# Shaping a nanobody against RSH1

The target, from the putative chloroplastic GTP diphosphokinase RSH1 of Pentapetalae: MSSREFVDTITRDLLGSRVFVFTPGGEIKHLPKGATVIDYAYMIHTEIGNKMVAAKVNGNLVSPLHVLANAEVVEIITYNIVY

The starting nanobody: QVQLQESGGGLVQAGGSLRLSCAASGNISNIVGMGWYRQAPGKERELVASITSVGITNYADSVKGRFTISRDNAKNTVYLQMNSLKPEDTAVYYCAADKLILLGDDPLFFERKRYWGQGTQVTVSS

A model of the two together, with the target as the first chain:
């Protein structure tokens, strides 16, 4: 197996390991499997990740380290603005 | 407390490349993101690139396509590969790590603390 074939195999596996979630407005967002709520906040924008004070998943408050599952509705609450 | 050790800065000609490294040590539990910021004389410190433990990245528009951030989780080290350097990239580059401090089991009770490295000078000559 060549080094390039090895890299291609690993890349394919990583691309197959995704989770999708919804914003409160219904927009779909994709993240790596294992991503947490705080990872989601940083994916939206670094400033949102830095300013997050709370999060809701399907309407329930969750830890910033909550691991995301498919089809969850994720709401990031920052100082003065909900995302 | 978290200690951040930068390396890899220096003087390079325009069009050249540098690779910055930042190793985190100390109490590194719950580091949720690491990244690079830069500050040129007379300017505010600005985000260059950031990466989470699961590999989600962000880049400033001015460096997209030229810089690549990566992370070695086993070594708790982040790297910034800087290609096609321009004189405008001249700045002190600072490593930052963001740590969550959980204040119990209640999801509303956490604090966020950012740790900074001492900075490394990058100078791009024309």

The site combines a helical face, carrying target Asp39, Tyr42, Thr46, Glu47 and Asn50, with a hydrophobic patch around target Val53, Leu61 and Pro64. The nanobody's CDR2 loop meets the helical face, while CDR3 spans both regions.

Numbering runs sequentially along each chain, not by an antibody scheme, and residues are the binder's unless marked as the target's. All structures and effects are computed predictions, not measurements. Each mutant builds on the best design so far, and only improvements carry forward.

## Around target Tyr42 and Asn50

The first mutant pairs G33N in CDR1 with D98N in CDR3. Gly33 has no stable contact, and Asp98 hydrogen-bonds to target Tyr42. Predicted binding is much stronger, and both mutations are kept. Asn33 and Val32 now rest against target Tyr42, while Asn98 bonds to target Asn50. Better enclosure of the aromatic ring may help, though neither mutation is tested alone.

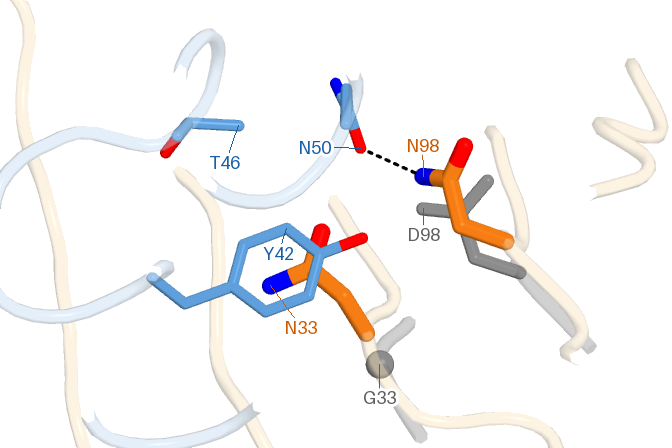
D98N and G33N near target Tyr42 and Asn50, with old side chains gray, new ones orange and target residues blue. Throughout, dashed lines are the polar contacts of just the one model drawn; the description keeps to bonds found in a majority of the models.

Next come V32I, T52I, L108G and R112A. Val32 touches target Ile38 and Tyr42, Thr52 bonds to target Asp39, Leu108 covers target Leu61 and Val62, and Arg112 bonds to the backbone of target Gly49 and Met52. This is a far poorer predicted binder. It cannot be placed reliably on the target, so no particular contact explains the loss.

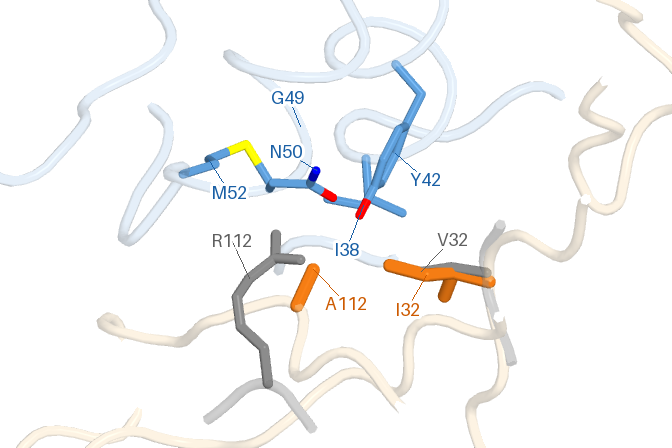
R112A and V32I near target Ile38, Tyr42, Gly49 and Met52.

## The hydrophobic flanks

L102A shortens a CDR3 leucine that only grazes target Leu65. The mutation is predicted to impair binding. Ala102 makes no lasting contact, and Phe110 loses target Met52, so the leucine may help position the loop.

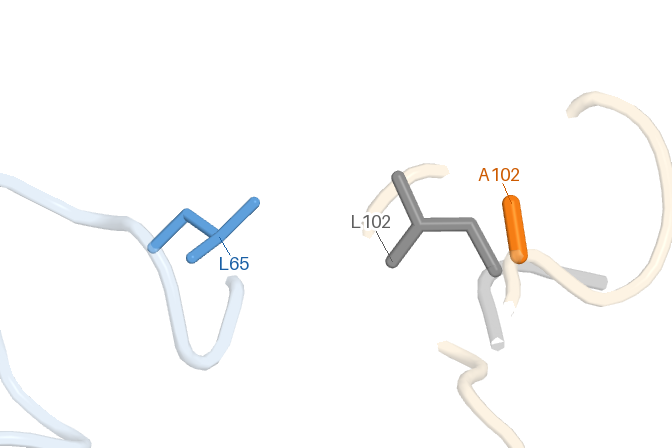
L102A beside target Leu65.

I56W comes with R114L. Ile56 in CDR2 nestles among target Leu31, Pro32, Asp39 and Met43, while Arg114 in CDR3 brushes target Glu47 and Asn50. Predicted binding is weaker. Trp56 retains only target Met43, Leu114 has no steady partner, and Thr52 loses its bond to target Asp39. The indole may be too bulky, although removing the arginine could also matter.

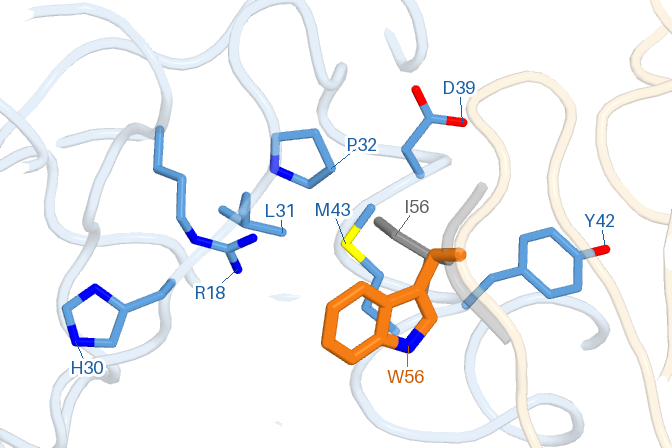
I56W among target Leu31, Pro32, Asp39 and Met43.

F110M replaces a CDR3 ring lying on target Met52, Val53 and Pro64. The result is a poorer predicted binder. Met110 touches target Pro64 and Leu65 instead, suggesting that a flexible chain covers this patch less well than a flat ring.

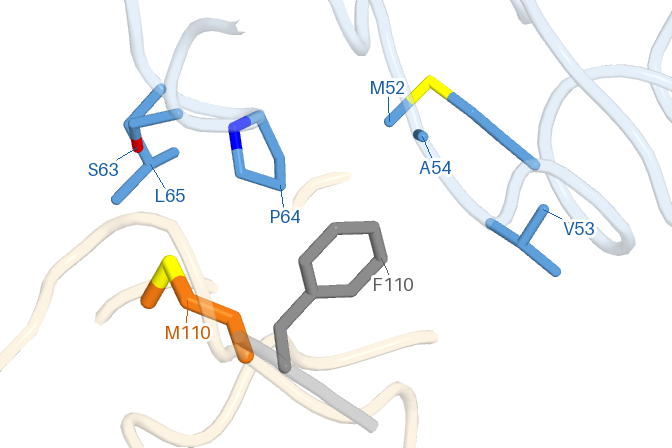
F110M near target Met52, Val53, Pro64 and Leu65.

## Around target Gly49 and Thr46

R112N shortens the CDR3 residue that touches target Asn50 and bonds to the backbone of target Gly49 and Met52. It is predicted to improve binding and joins the best design so far. Asn112 keeps the bond to target Gly49 and adds one to target Tyr42. A compact amide probably bridges them with less flexibility to lose.

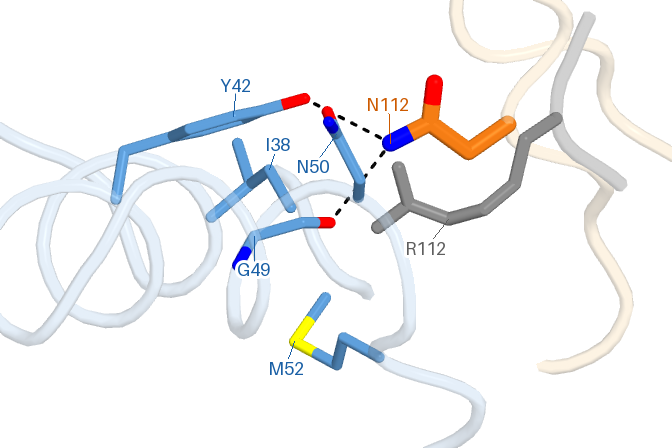
R112N among target Tyr42, Gly49, Asn50 and Met52.

In CDR2, N58D adds a charge where Asn58 bonds to target Thr46 and the backbone of target Tyr42. Predicted binding is essentially unchanged, so Asn58 stays. Asp58 bonds to both the side chain and backbone of target Thr46, apparently an even trade.

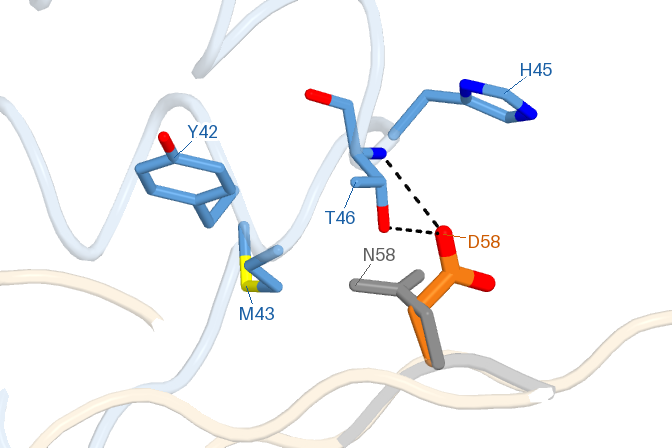
N58D beside target Tyr42 and Thr46.

## Across the helical face and neighboring patch

Another mutant combines N33Y, N98G, L100W and L108F. Asn33 touches target Tyr42, Asn98 bonds to target Asn50, Leu100 contacts target Ile38, Pro64 and Leu65, and Leu108 covers target Leu61 and Val62. Predicted binding is much weaker. The new rings all find contacts, but Gly98 has none, Phe110 loses target Met52 and Val53, and Thr52 loses its bond to target Asp39. The added bulk may displace useful interactions.

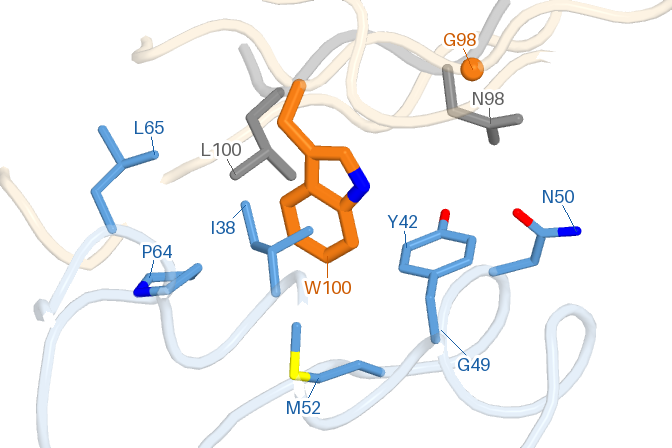
L100W and N98G near target Ile38, Asn50, Met52 and Pro64.

T52I alone removes the hydroxyl of a CDR2 residue that bonds to target Asp39 and touches target Tyr42. This is predicted to impair binding. Ile52 touches both without the hydrogen bond, and Ile56 loses much of its packing. The hydroxyl plausibly holds CDR2 in register.

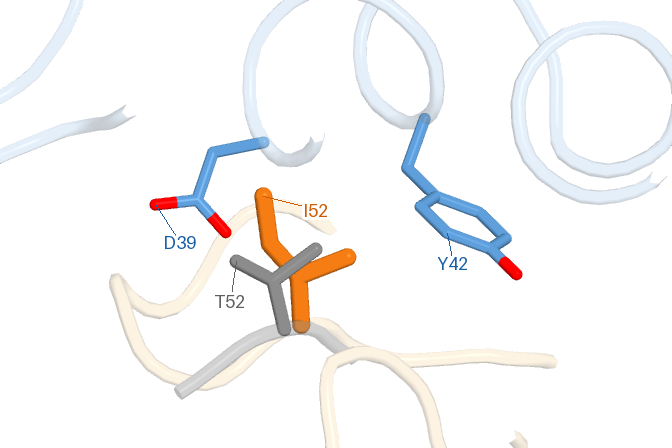
T52I beside target Asp39 and Tyr42.

S53R, N58D, N98D and F109L arrive together. Ser53 skims target Asp39, Asn58 bonds to target Tyr42 and Thr46, Asn98 bonds to target Asn50, and Phe109 has no stable contact. The mutant is a better predicted binder, and all four carry forward. The restored Asp98 bonds to and leans on target Tyr42, Asp58 bonds to target Thr46, and Asn112 and Arg114 settle against target Asn50. Arg53 remains marginal, and Leu109 gains no contact. The polar network may fit better, but no single mutation can take the credit.

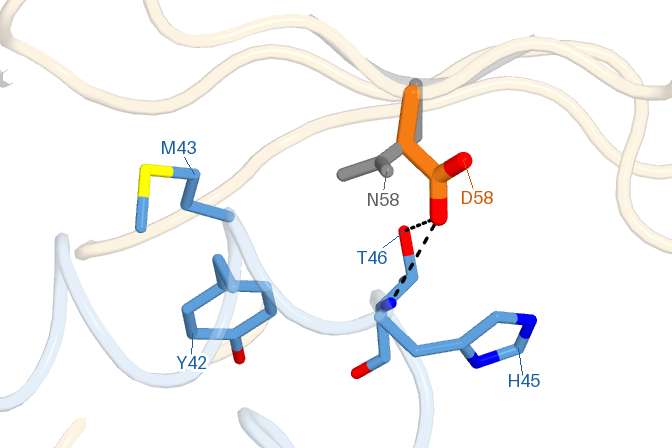
N58D with target Tyr42, His45 and Thr46.

L100I moves the branch point of a CDR3 side chain touching target Pro64 and Leu65. Predicted binding is about the same, and Leu100 remains. Ile100 exchanges target Leu65 for target Ile38, seemingly one hydrophobic contact for a comparable one.

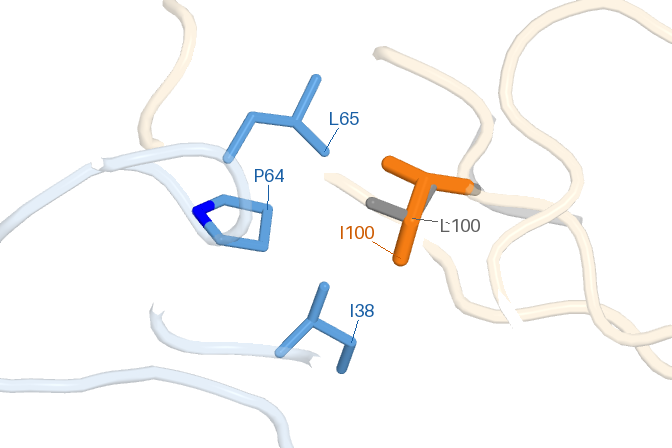
L100I among target Ile38, Pro64 and Leu65.

## CDR3 near target Glu47 and Asn50

Consider D98Y, G104L, N112A and R114V. Asp98 bonds to target Tyr42, Gly104 has no steady partner, Asn112 bonds to target Tyr42, Gly49 and Asn50, and Arg114 now forms a salt bridge with target Glu47. Predicted binding becomes far weaker. Tyr98 switches to target Asn50, which Ala112 hardly reaches, and neither Leu104 nor Val114 engages the target. Dismantling the polar network is the likely cost.

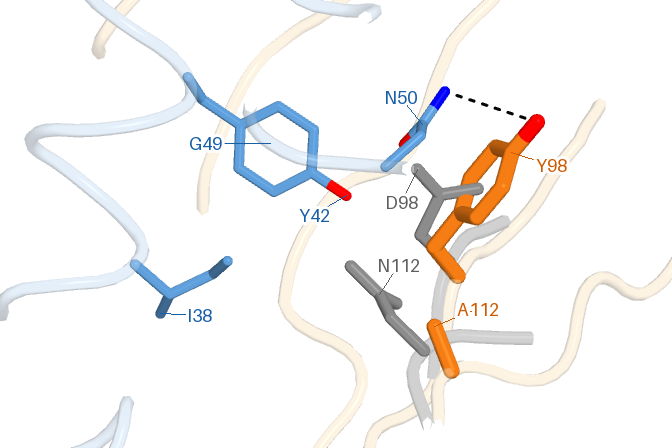
N112A and D98Y near target Tyr42, Gly49 and Asn50.

R114I changes only the arginine that pairs with target Glu47 and lies against target Asn50. It is predicted to impair binding greatly. Ile114 still touches target Asn50, which points to the lost charge pair as the cause.

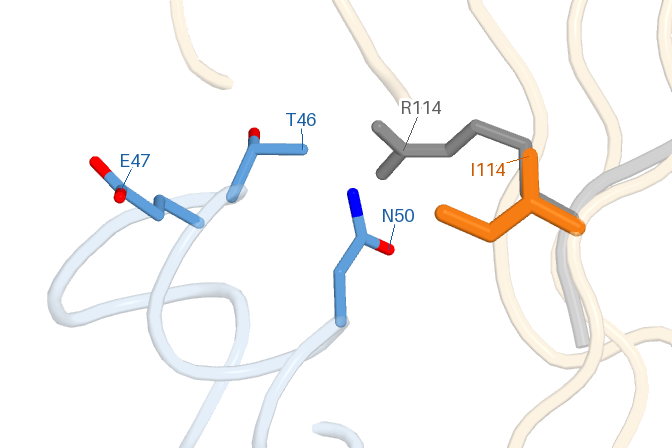
R114I beside target Glu47 and Asn50.

F110M returns with N112V. Phe110 covers target Met52, Val53, Ala54 and Pro64, while Asn112 bonds to target Tyr42, Gly49 and Asn50. The pair gives a poorer predicted binder. Met110 misses target Ala54, and Val112 touches target Asn50 without hydrogen bonds. Both losses may contribute.

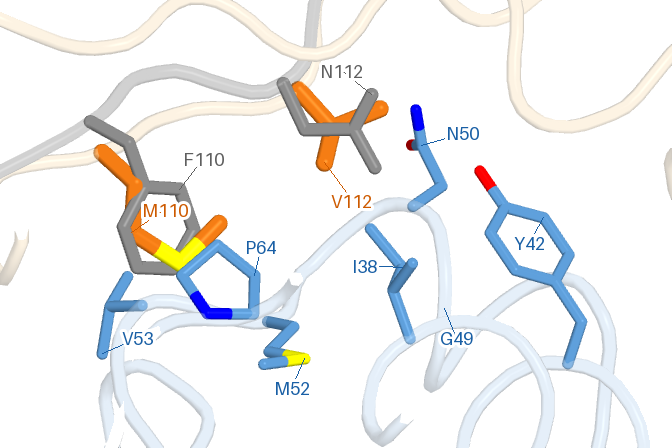
F110M and N112V near target Tyr42, Asn50, Val53 and Pro64.

N33K, D98P, N112Y and R114T alter three residues contacting target Tyr42, plus the partner of target Glu47. Predicted binding is much weaker. Lys33 still touches target Tyr42 and Tyr112 bonds to target Gly49, but Pro98 and Thr114 disengage. Although Arg53 gains a salt bridge to target Asp39, Thr52 loses its bond there, and Leu47 and Ser50 lose target Thr46. The disruption appears to spread across the face.

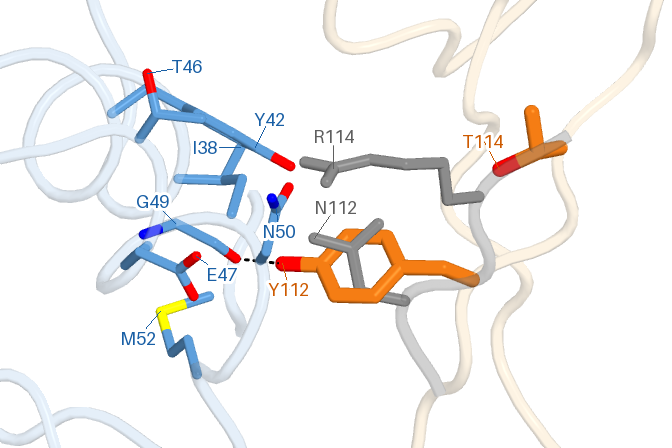
N112Y and R114T near target Tyr42, Glu47, Gly49 and Asn50.

## CDR2 and the hydrophobic side of CDR3

Now take R53Y, I56T, D58S and L108Y. Arg53 grazes target Asp39, Ile56 sits among target Leu31, Pro32, Asp39 and Met43, Asp58 bonds to target Thr46, and Leu108 covers target Leu61 and Val62. This is a much poorer predicted binder, with no dependable bound arrangement. Making hydrophobic contacts more polar could be responsible, but there are no reliable new contacts to confirm it.

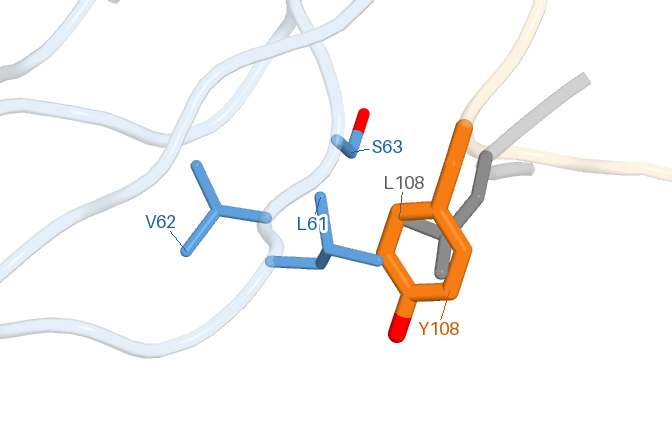
L108Y beside target Leu61, Val62 and Ser63.

F110V puts a small branched side chain in place of the ring spanning target Met52, Val53, Ala54 and Pro64. Predicted binding is far weaker. Val110 keeps target Val53 and Pro64 and adds a backbone hydrogen bond to the former, but covers less surface, and Leu100 loses target Pro64. As with methionine, the ring's breadth seems hard to replace.

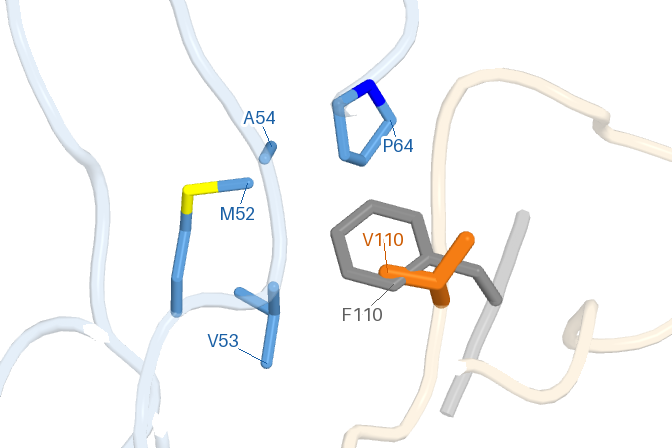
F110V among target Met52, Val53, Ala54 and Pro64.

## The whole interface

The best design overall: QVQLQESGGGLVQAGGSLRLSCAASGNISNIVNMGWYRQAPGKERELVASITRVGITDYADSVKGRFTISRDNAKNTVYLQMNSLKPEDTAVYYCAADKLILLGDDPLLFENKRYWGQGTQVTVSS

It carries G33N, S53R, N58D, F109L and R112N. Its interface is confidently modelled, and its predicted binding is much stronger than the starting nanobody's.

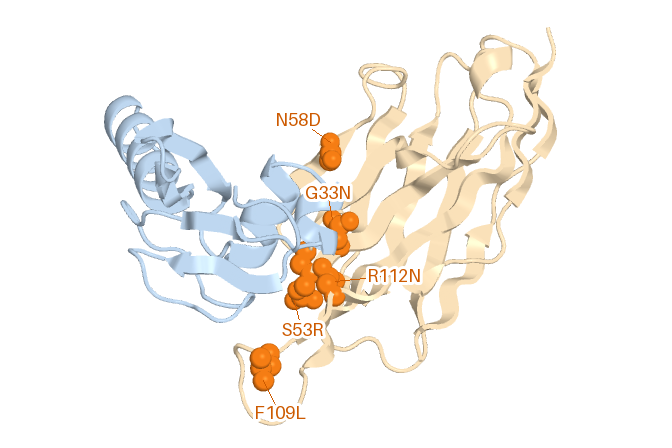
The final complex, with the target pale blue, the binder pale orange and side chains that differ from the start as orange spheres.

On the helical face, the predictions favor compact polar residues: Asn33, Asp98 and Asn112 around target Tyr42, a hydroxyl at 52 for target Asp39, and Asn or Asp at 58 for target Thr46. They also favor a positive Arg114 opposite target Glu47.

On the flanks, they favor hydrophobic side chains of suitable shape: an aromatic ring at 110, Leu or Ile at 100, and Leu102 despite its slight contact. Ile56 and Leu108 look worth keeping, though they change only in combinations. The changes to avoid are replacing the ring at 110 with a smaller side chain, substituting hydrophobic residues for the polar anchors, and adding several bulky rings at once.